A nanobody against a TrmB-family transcriptional regulator

The surface covered by the binder ran from a helix, through a short turn, into a pair of strands and the loop between them. It offered charges of both signs, a few nonpolar side chains and an exposed stretch of backbone. It belonged to a TrmB-family sugar-specific transcriptional regulator from Bdellovibrionota, and the binder was a 122-residue nanobody. All structures here were modeled, and every effect on binding is an estimate untested by experiment.

Target sequence: MDNNRPSWTFFSNHGHIYFLLAANEDITAREIAMRVGITERAVLGIIQDLNEAGYIIKKKVGRANRYSIISDKTLRHPLESNVLLKDLVDLISKGKEN

Starting nanobody: QVQLVESGGGLVQAGGSLRLSCAASGRTSSTSTMGWFRQAPGKERDIVAAIWWRRGSTYYADSVKGRFTISRDNAKNTVYLQMNSLKPEDTAVYYCNADEYDSDGYDISDSWGQGTQVTVSS

Backbone model:
Amino acid sequence: MDNNRPSWTFFSNHGHIYFLLAANEDITAREIAMRVGITERAVLGIIQDLNEAGYIIKKKVGRANRYSIISDKTLRHPLESNVLLKDLVDLISKGKEN
Amino acid sequence: QVQLVESGGGLVQAGGSLRLSCAASGRTSSTSTMGWFRQAPGKERDIVAAIWWRRGSTYYADSVKGRFTISRDNAKNTVYLQMNSLKPEDTAVYYCNADEYDSDGYDISDSWGQGTQVTVSS
Repeated sequence: MDNNRPSWTFFSNHGHIYFLLAANEDITAREIAMRVGITERAVLGIIQDLNEAGYIIKKKVGRANRYSIISDKTLRHPLESNVLLKDLVDLISKGKEN
Repeated sequence: QVQLVESGGGLVQAGGSLRLSCAASGRTSSTSTMGWFRQAPGKERDIVAAIWWRRGSTYYADSVKGRFTISRDNAKNTVYLQMNSLKPEDTAVYYCNADEYDSDGYDISDSWGQGTQVTVSS
């Protein structure tokens, strides 16, 4: 695939997609797939996981579905379950300004 | 494929109440969420409230929090929207929606009712 791609990242693709949706509610599954480097099919599966677990909600339906994050929940793993997603999203957003 | 039948819409004065019902037939264990969207003329279809079927947790748009309550009856495969303290800006066509995932778990299938008109007179 891409020789410049790191062999691993700190966040799963669930995390990458969650942060993309937090930054742009209008982002499409196709654009997500291109930016994350996975198939659209894989993106839809992750959206299913996030929605089923209550981390995103379908907020508007028009030409395409738009999703909003639900950030008043904590991270899932017991090691980090005291961390609010809102705070993590805020940190990621500040980094993008730089 | 789930089929959705809405009822309970109508005309009501501001401050009044209505209860919408959405009967689902053909619902399976693949149903993730059910809920209500509304569409006023010239606007997109916006979420009003949703319930995660397995978890039972709920979501409400800010504009309806404290006034609307979503609930379910699992035995009847029915979702309800109790709408209290209605305002003229709540006037819209209300649509029932269900999200279904296929057996592979990566395709999302939306099901929609035909909609029920709610009109709130001032």

Numbering is sequential along each chain and follows no antibody scheme. In the starting model, the binder's framework lay along the target's strand around Lys59 and Val61, while its three variable loops, CDR1, CDR2 and CDR3, reached the helix. Each candidate was made from, and compared with, the best design so far, called the reference. The starting nanobody was the first reference.

1. With glycine in place of Arg55 and threonine in place of Asp110, the target was predicted to be bound less well than by the reference. Arg55, in CDR2, had hydrogen-bonded to the backbone of the target's Glu52 and rested on its Ala53, though close to its like-charged Arg76. Asp110, in CDR3, had formed a salt bridge with the target's Lys58. No reliable pose emerged, and either mutation could have been responsible.

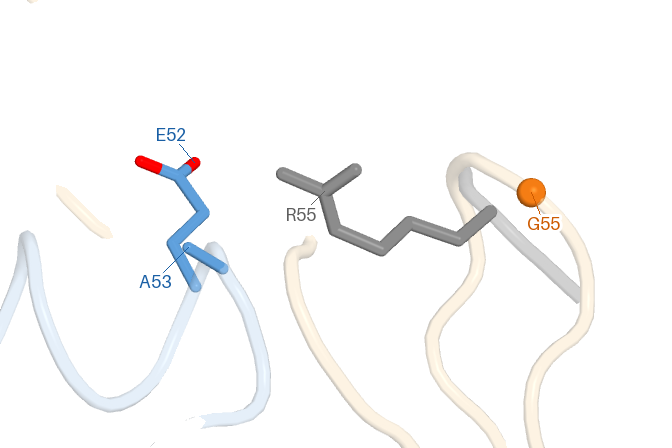
Glycine in place of Arg55 near the target's Glu52 and Ala53, with the old side chain gray, the new orange and target residues blue. These views use one predicted model apiece and draw its polar contacts as dashes; the discussion ignores those that don't recur across predictions.

2. For the candidate with valine in place of Arg54 and asparagine in place of Tyr101, predicted affinity decreased. Arg54, in CDR2, had paired with the target's Glu52, which uncharged valine cannot do. Tyr101, in CDR3, had lain against the target's Gln48 and hydrogen-bonded to its Asn51. The complex was too uncertain to show what asparagine retained.

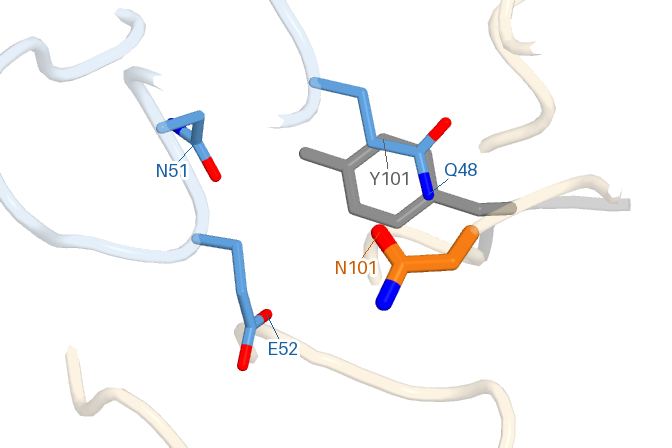
Asparagine in place of Tyr101, laid onto the earlier pose, with the target's Gln48, Asn51 and Glu52.

3. Given glutamate in place of Tyr101 and alanine in place of Asp110, the binder plausibly held the target far less well, according to the model. It could not be docked with confidence. Alanine had no polar group for the target's Lys58, and glutamate would have brought negative charge toward the target's Asp49 and Glu52, so both mutations were suspect.

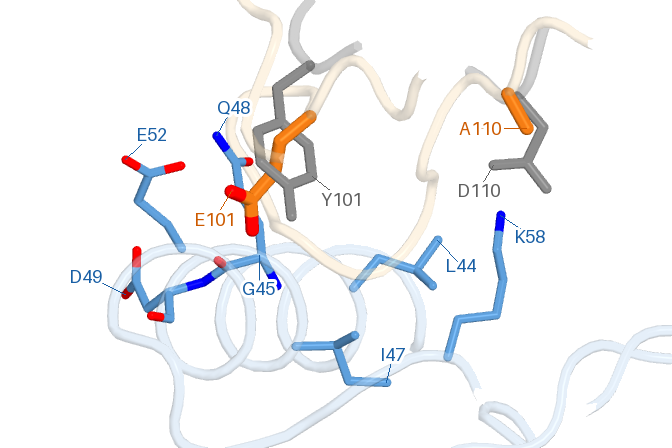
Glutamate in place of Tyr101 and alanine in place of Asp110, laid onto the earlier pose, with the target's Gln48, Asp49, Glu52 and Lys58.

4. The candidate with asparagine in place of Tyr101 and isoleucine in place of Tyr106 was expected to bind about as tightly as the reference. Asparagine still leaned on the target's Gln48 but lost the hydrogen bond to its Asn51. Tyr106, also in CDR3, had rested on the target's Arg41, whereas isoleucine only grazed its Leu44. Neither ring seemed essential, which cast suspicion on the loss of Arg54 in candidate 2. The reference stayed unchanged.

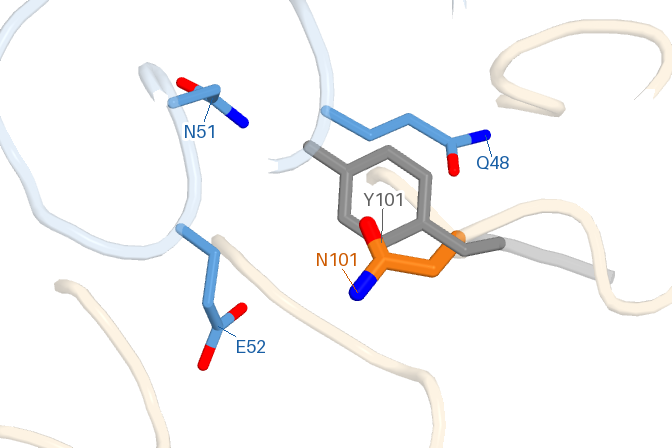
Asparagine in place of Tyr101, with the target's Gln48, Asn51 and Glu52.

5. With arginine in place of Tyr101 and glutamate in place of Tyr106, the modeled complex strengthened. Arginine kept the contact with the target's Gln48, hydrogen-bonded to the backbone of its Gly45 and formed salt bridges with its Asp49 and Glu52. Glutamate lay against the target's Arg41, and the binder's Ser32 gained a hydrogen bond to the target's Gln48. Matching the helix's charges probably helped, although the two contributions could not be separated. Both mutations entered the new reference.

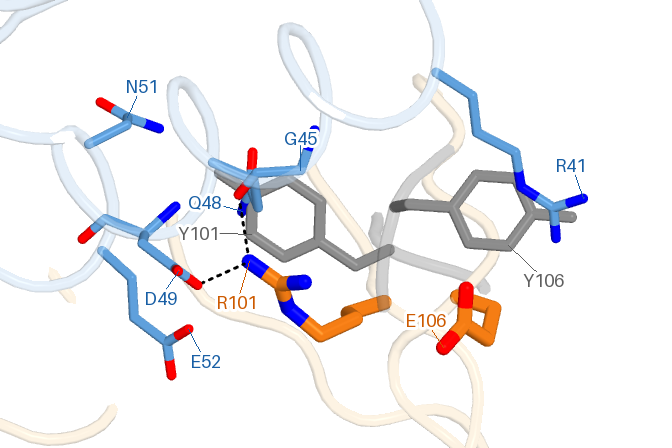
Arginine in place of Tyr101 and glutamate in place of Tyr106, with the target's Arg41, Gly45, Gln48, Asp49 and Glu52.

6. Following the introduction of isoleucine in place of Thr33 and glutamate in place of Asp107, much poorer binding was predicted. Thr33, in CDR1, had only brushed the target's Asn51, while Asp107, in CDR3, had formed a salt bridge with its Arg41. Glutamate preserved the charge but added a carbon, perhaps misplacing the acid. With no dependable pose, this remained a conjecture.

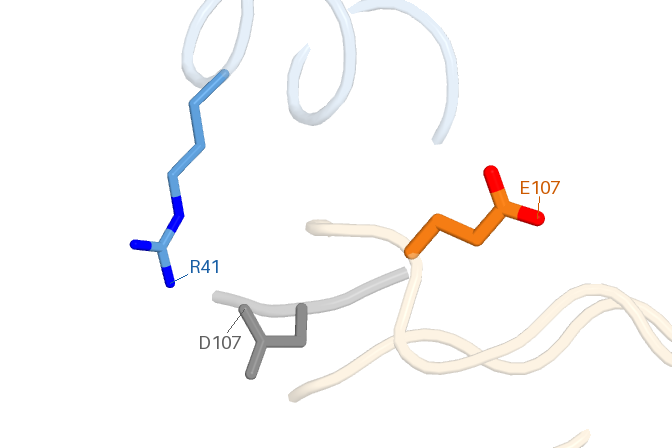
Glutamate in place of Asp107, laid onto the earlier pose, with the target's Arg41.

7. Computed affinity fell sharply with aspartate in place of Asn97 and tyrosine in place of Asp99. Both CDR3 residues had held the target's Lys58, Asn97 by a hydrogen bond and Asp99 by a salt bridge, and Asp99 had also hydrogen-bonded to the target's Asn51. The model found no clear arrangement. An acid at 97 apparently could not compensate for a bulky ring at 99, or was itself unwelcome.

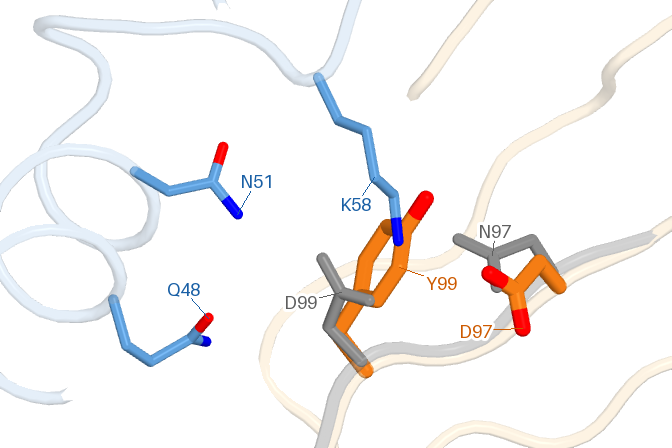
Aspartate in place of Asn97 and tyrosine in place of Asp99, laid onto the earlier pose, with the target's Asn51 and Lys58.

8. Carrying leucine in place of Ala50 and lysine in place of Arg54, the binder looked far weaker in the prediction. In CDR2, Ala50 had just reached the target's Ile57, and Arg54 had paired with its Glu52. Leucine may have crowded the interface, or lysine may have lacked arginine's reach and hydrogen-bonding geometry. The pose was too doubtful to decide.

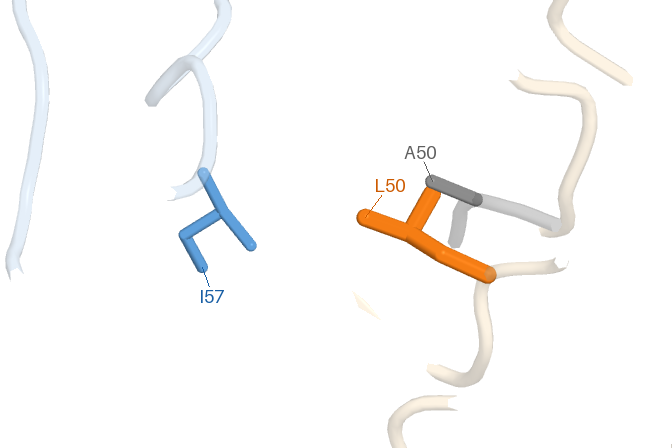
Leucine in place of Ala50, with the target's Ile57.

9. One would have expected the candidate with leucine in place of Trp53 and serine in place of Asp110 to bind more tightly than the reference. Position 53, in CDR2, had no lasting contact with the target before or after. Serine replaced the salt bridge to the target's Lys58 with a hydrogen bond, showing that charge was dispensable at 110 in this setting. These contacts did not explain the gain. Both mutations were carried forward in the new reference.

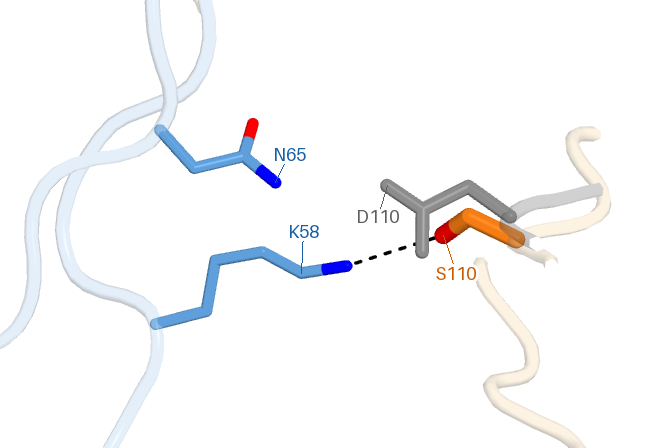
Serine in place of Asp110, with the target's Lys58 and Asn65.

10. With lysine in place of Tyr59 and tyrosine in place of Arg101, the predicted complex weakened greatly and had no settled geometry. Tyr59, in CDR2, had covered the target's Ile57, a nonpolar partner ill suited to lysine's charge. Restoring tyrosine at 101 gave up the salt bridges to the target's Asp49 and Glu52. Either loss could have mattered.

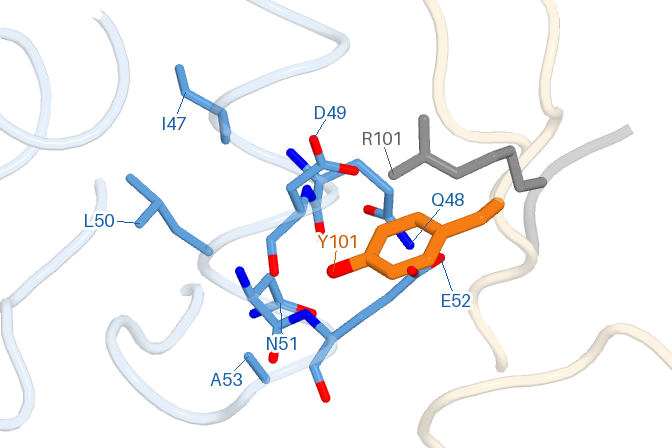
Tyrosine in place of Arg101, laid onto the earlier pose, with the target's Gln48, Asp49 and Glu52.

11. With leucine in place of Asp99 and tyrosine in place of Arg101, the target was predicted to be held far less well. The mutations removed the charges that had paired with the target's Lys58 and with its Asp49 and Glu52, and no trustworthy pose remained. As in candidate 7, an uncharged, bulkier residue at 99 accompanied the decline, without being tested alone.

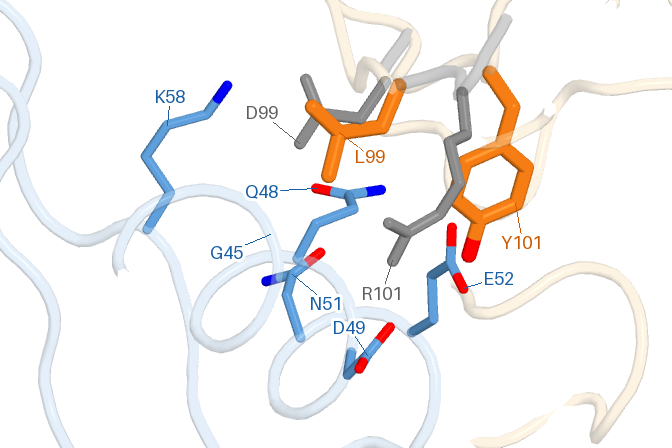
Leucine in place of Asp99 and tyrosine in place of Arg101, laid onto the earlier pose, with the target's Asp49, Glu52 and Lys58.

12. The candidate with proline in place of Thr33 and asparagine in place of Asp107 showed a large decrease in predicted affinity. Thr33 had scarcely met the target's Asn51, but proline could have distorted CDR1. Asparagine kept aspartate's size while dropping the charge that had paired with the target's Arg41. The binder's position was left uncertain.

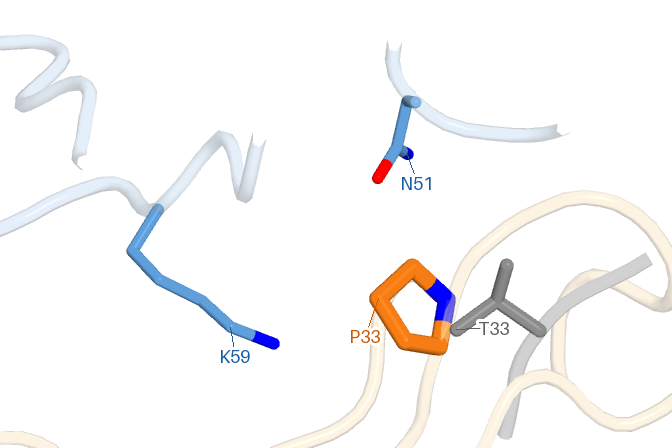
Proline in place of Thr33, with the target's Asn51 and Lys59.

13. With isoleucine in place of Thr33 and phenylalanine in place of Ser109, the binder plausibly bound better, by the model's estimate. Isoleucine still grazed the target's Asn51 and now also its Ile57, while position 109, in CDR3, made no persistent target contact in either form. The binder's Trp52 gained a hydrogen bond to the backbone of the target's Glu52, and its Ser110 lost the one to the target's Lys58. Such small shifts did not clearly account for the improvement. This candidate became the reference, and its tolerance of isoleucine pointed to glutamate at 107 as the likelier problem in candidate 6.

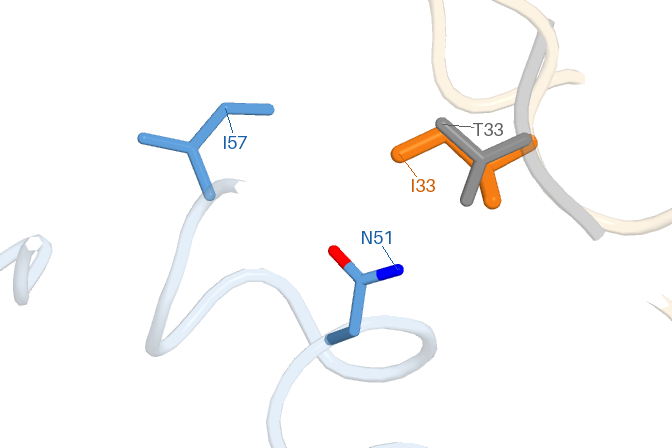
Isoleucine in place of Thr33, with the target's Asn51 and Ile57.

14. The candidate with threonine in place of Ile33 and leucine in place of Ala50 was expected to bind far more weakly. Both original residues had lightly touched the target's Ile57, and Ile33 also its Asn51. No convincing pose was obtained. Threonine had served in earlier references, whereas leucine at 50 had also featured in candidate 8, so crowding by leucine seemed the better explanation.

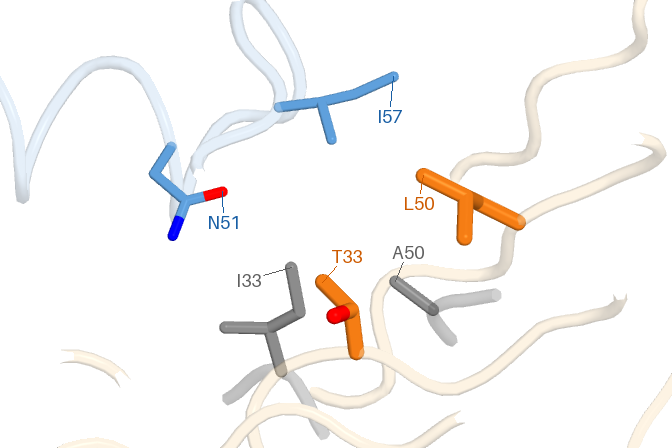
Threonine in place of Ile33 and leucine in place of Ala50, with the target's Asn51 and Ile57.

15. With valine in place of Tyr59 and glutamate in place of Arg101, the computed complex weakened greatly. Valine offered less surface than tyrosine had for covering the target's Ile57. Glutamate reversed the charge facing the target's Asp49 and Glu52 and could not donate arginine's hydrogen bond to its Gly45. Repulsion was a reasonable inference, as in candidate 3, though the pose was unresolved.

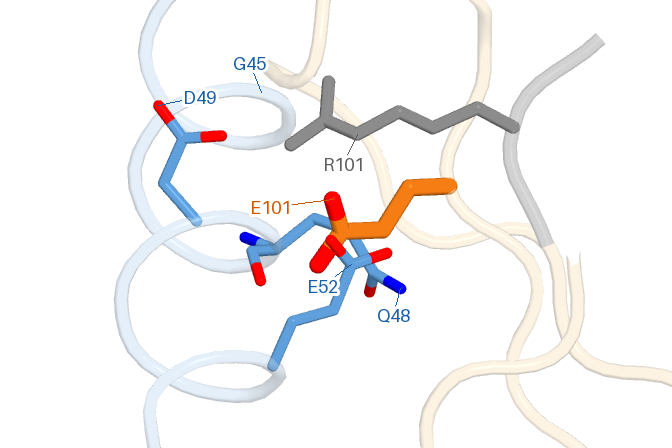
Glutamate in place of Arg101, laid onto the earlier pose, with the target's Gly45, Gln48, Asp49 and Glu52.

16. After the introduction of glutamine in place of Asp107 and glycine in place of Ser110, the target was predicted to be bound much less well. Glutamine could not reproduce the salt bridge with the target's Arg41. Ser110 had by now only skimmed the target's Lys58, but glycine may have loosened CDR3. The model could not place the binder reliably.

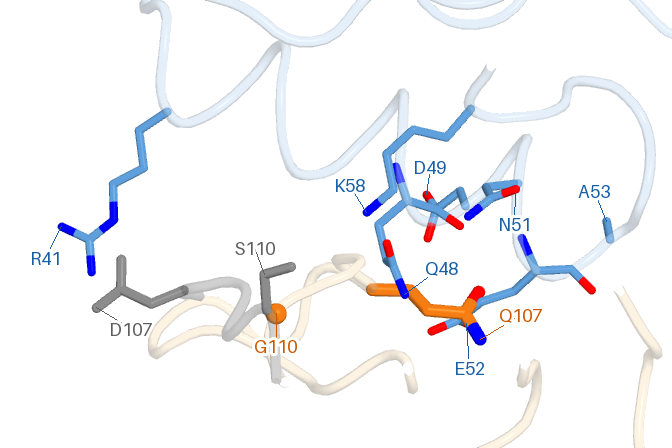
Glutamine in place of Asp107 and glycine in place of Ser110, laid onto the earlier pose, with the target's Arg41 and Lys58.

17. Predicted affinity dropped steeply for the candidate with tyrosine in place of Asn97 and glutamate in place of Asp107, and its pose was indeterminate. A large ring replaced the small amide that had hydrogen-bonded to the target's Lys58, and the acid facing its Arg41 was again lengthened. Every replacement of Asp107 had accompanied a large predicted loss, suggesting that both length and charge mattered, although a second mutation was always present.

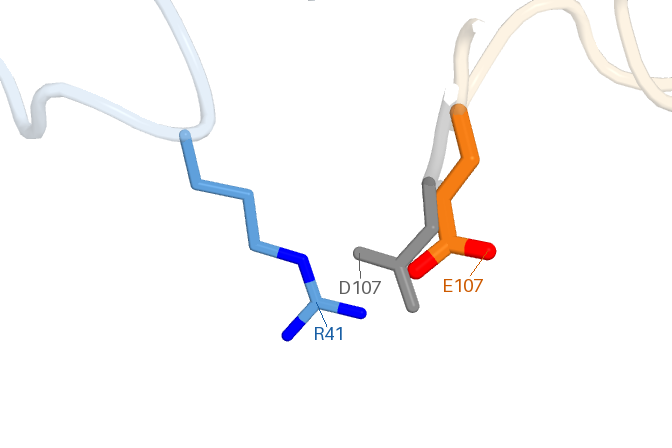
Glutamate in place of Asp107, laid onto the earlier pose, with the target's Arg41.

Candidate 13 was the best design overall. It carried Ile33, Leu53, Arg101, Glu106, Phe109 and Ser110, had a confidently modeled interface, and was predicted to bind far better than the starting nanobody.

Final nanobody: QVQLVESGGGLVQAGGSLRLSCAASGRTSSTSIMGWFRQAPGKERDIVAAIWLRRGSTYYADSVKGRFTISRDNAKNTVYLQMNSLKPEDTAVYYCNADERDSDGEDIFSSWGQGTQVTVSS

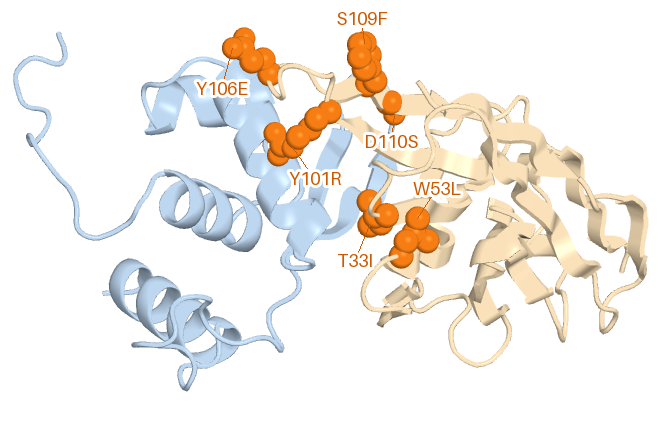
The whole final complex, with the target pale blue, the binder pale orange and side chains that differ from the start as orange spheres.

Along the target's helix, the predictions favored complementary charges: the binder's Arg101 against Asp49 and Glu52, and its Asp107 and Glu106 against Arg41, with which both formed salt bridges in the final model. For the target's Lys58, they favored the binder's short polar Asn97 and acidic Asp99, with serine acceptable at 110. Around the target's Ile57, they favored the binder's aromatic Trp52 and Tyr59, with a small alanine at 50.

The framework contacts were never varied, so their importance was inferred from the structure alone. The binder's Arg45 and Ile47 made backbone hydrogen bonds with the target's Val61 and Lys59, its Phe37 and Trp112 lay against that valine, and its Glu44 and Asp46 paired with the target's Arg66 and Lys60.

Since all mutations came in pairs, the warnings were provisional. The predictions disfavored an acid at binder position 101, a longer or neutral residue at 107, added bulk at 50, 97 or 99, and the replacements tried for Arg54, Arg55 and Tyr59. Above all, they favored charges matched to the target's own, on side chains of the length needed to reach them.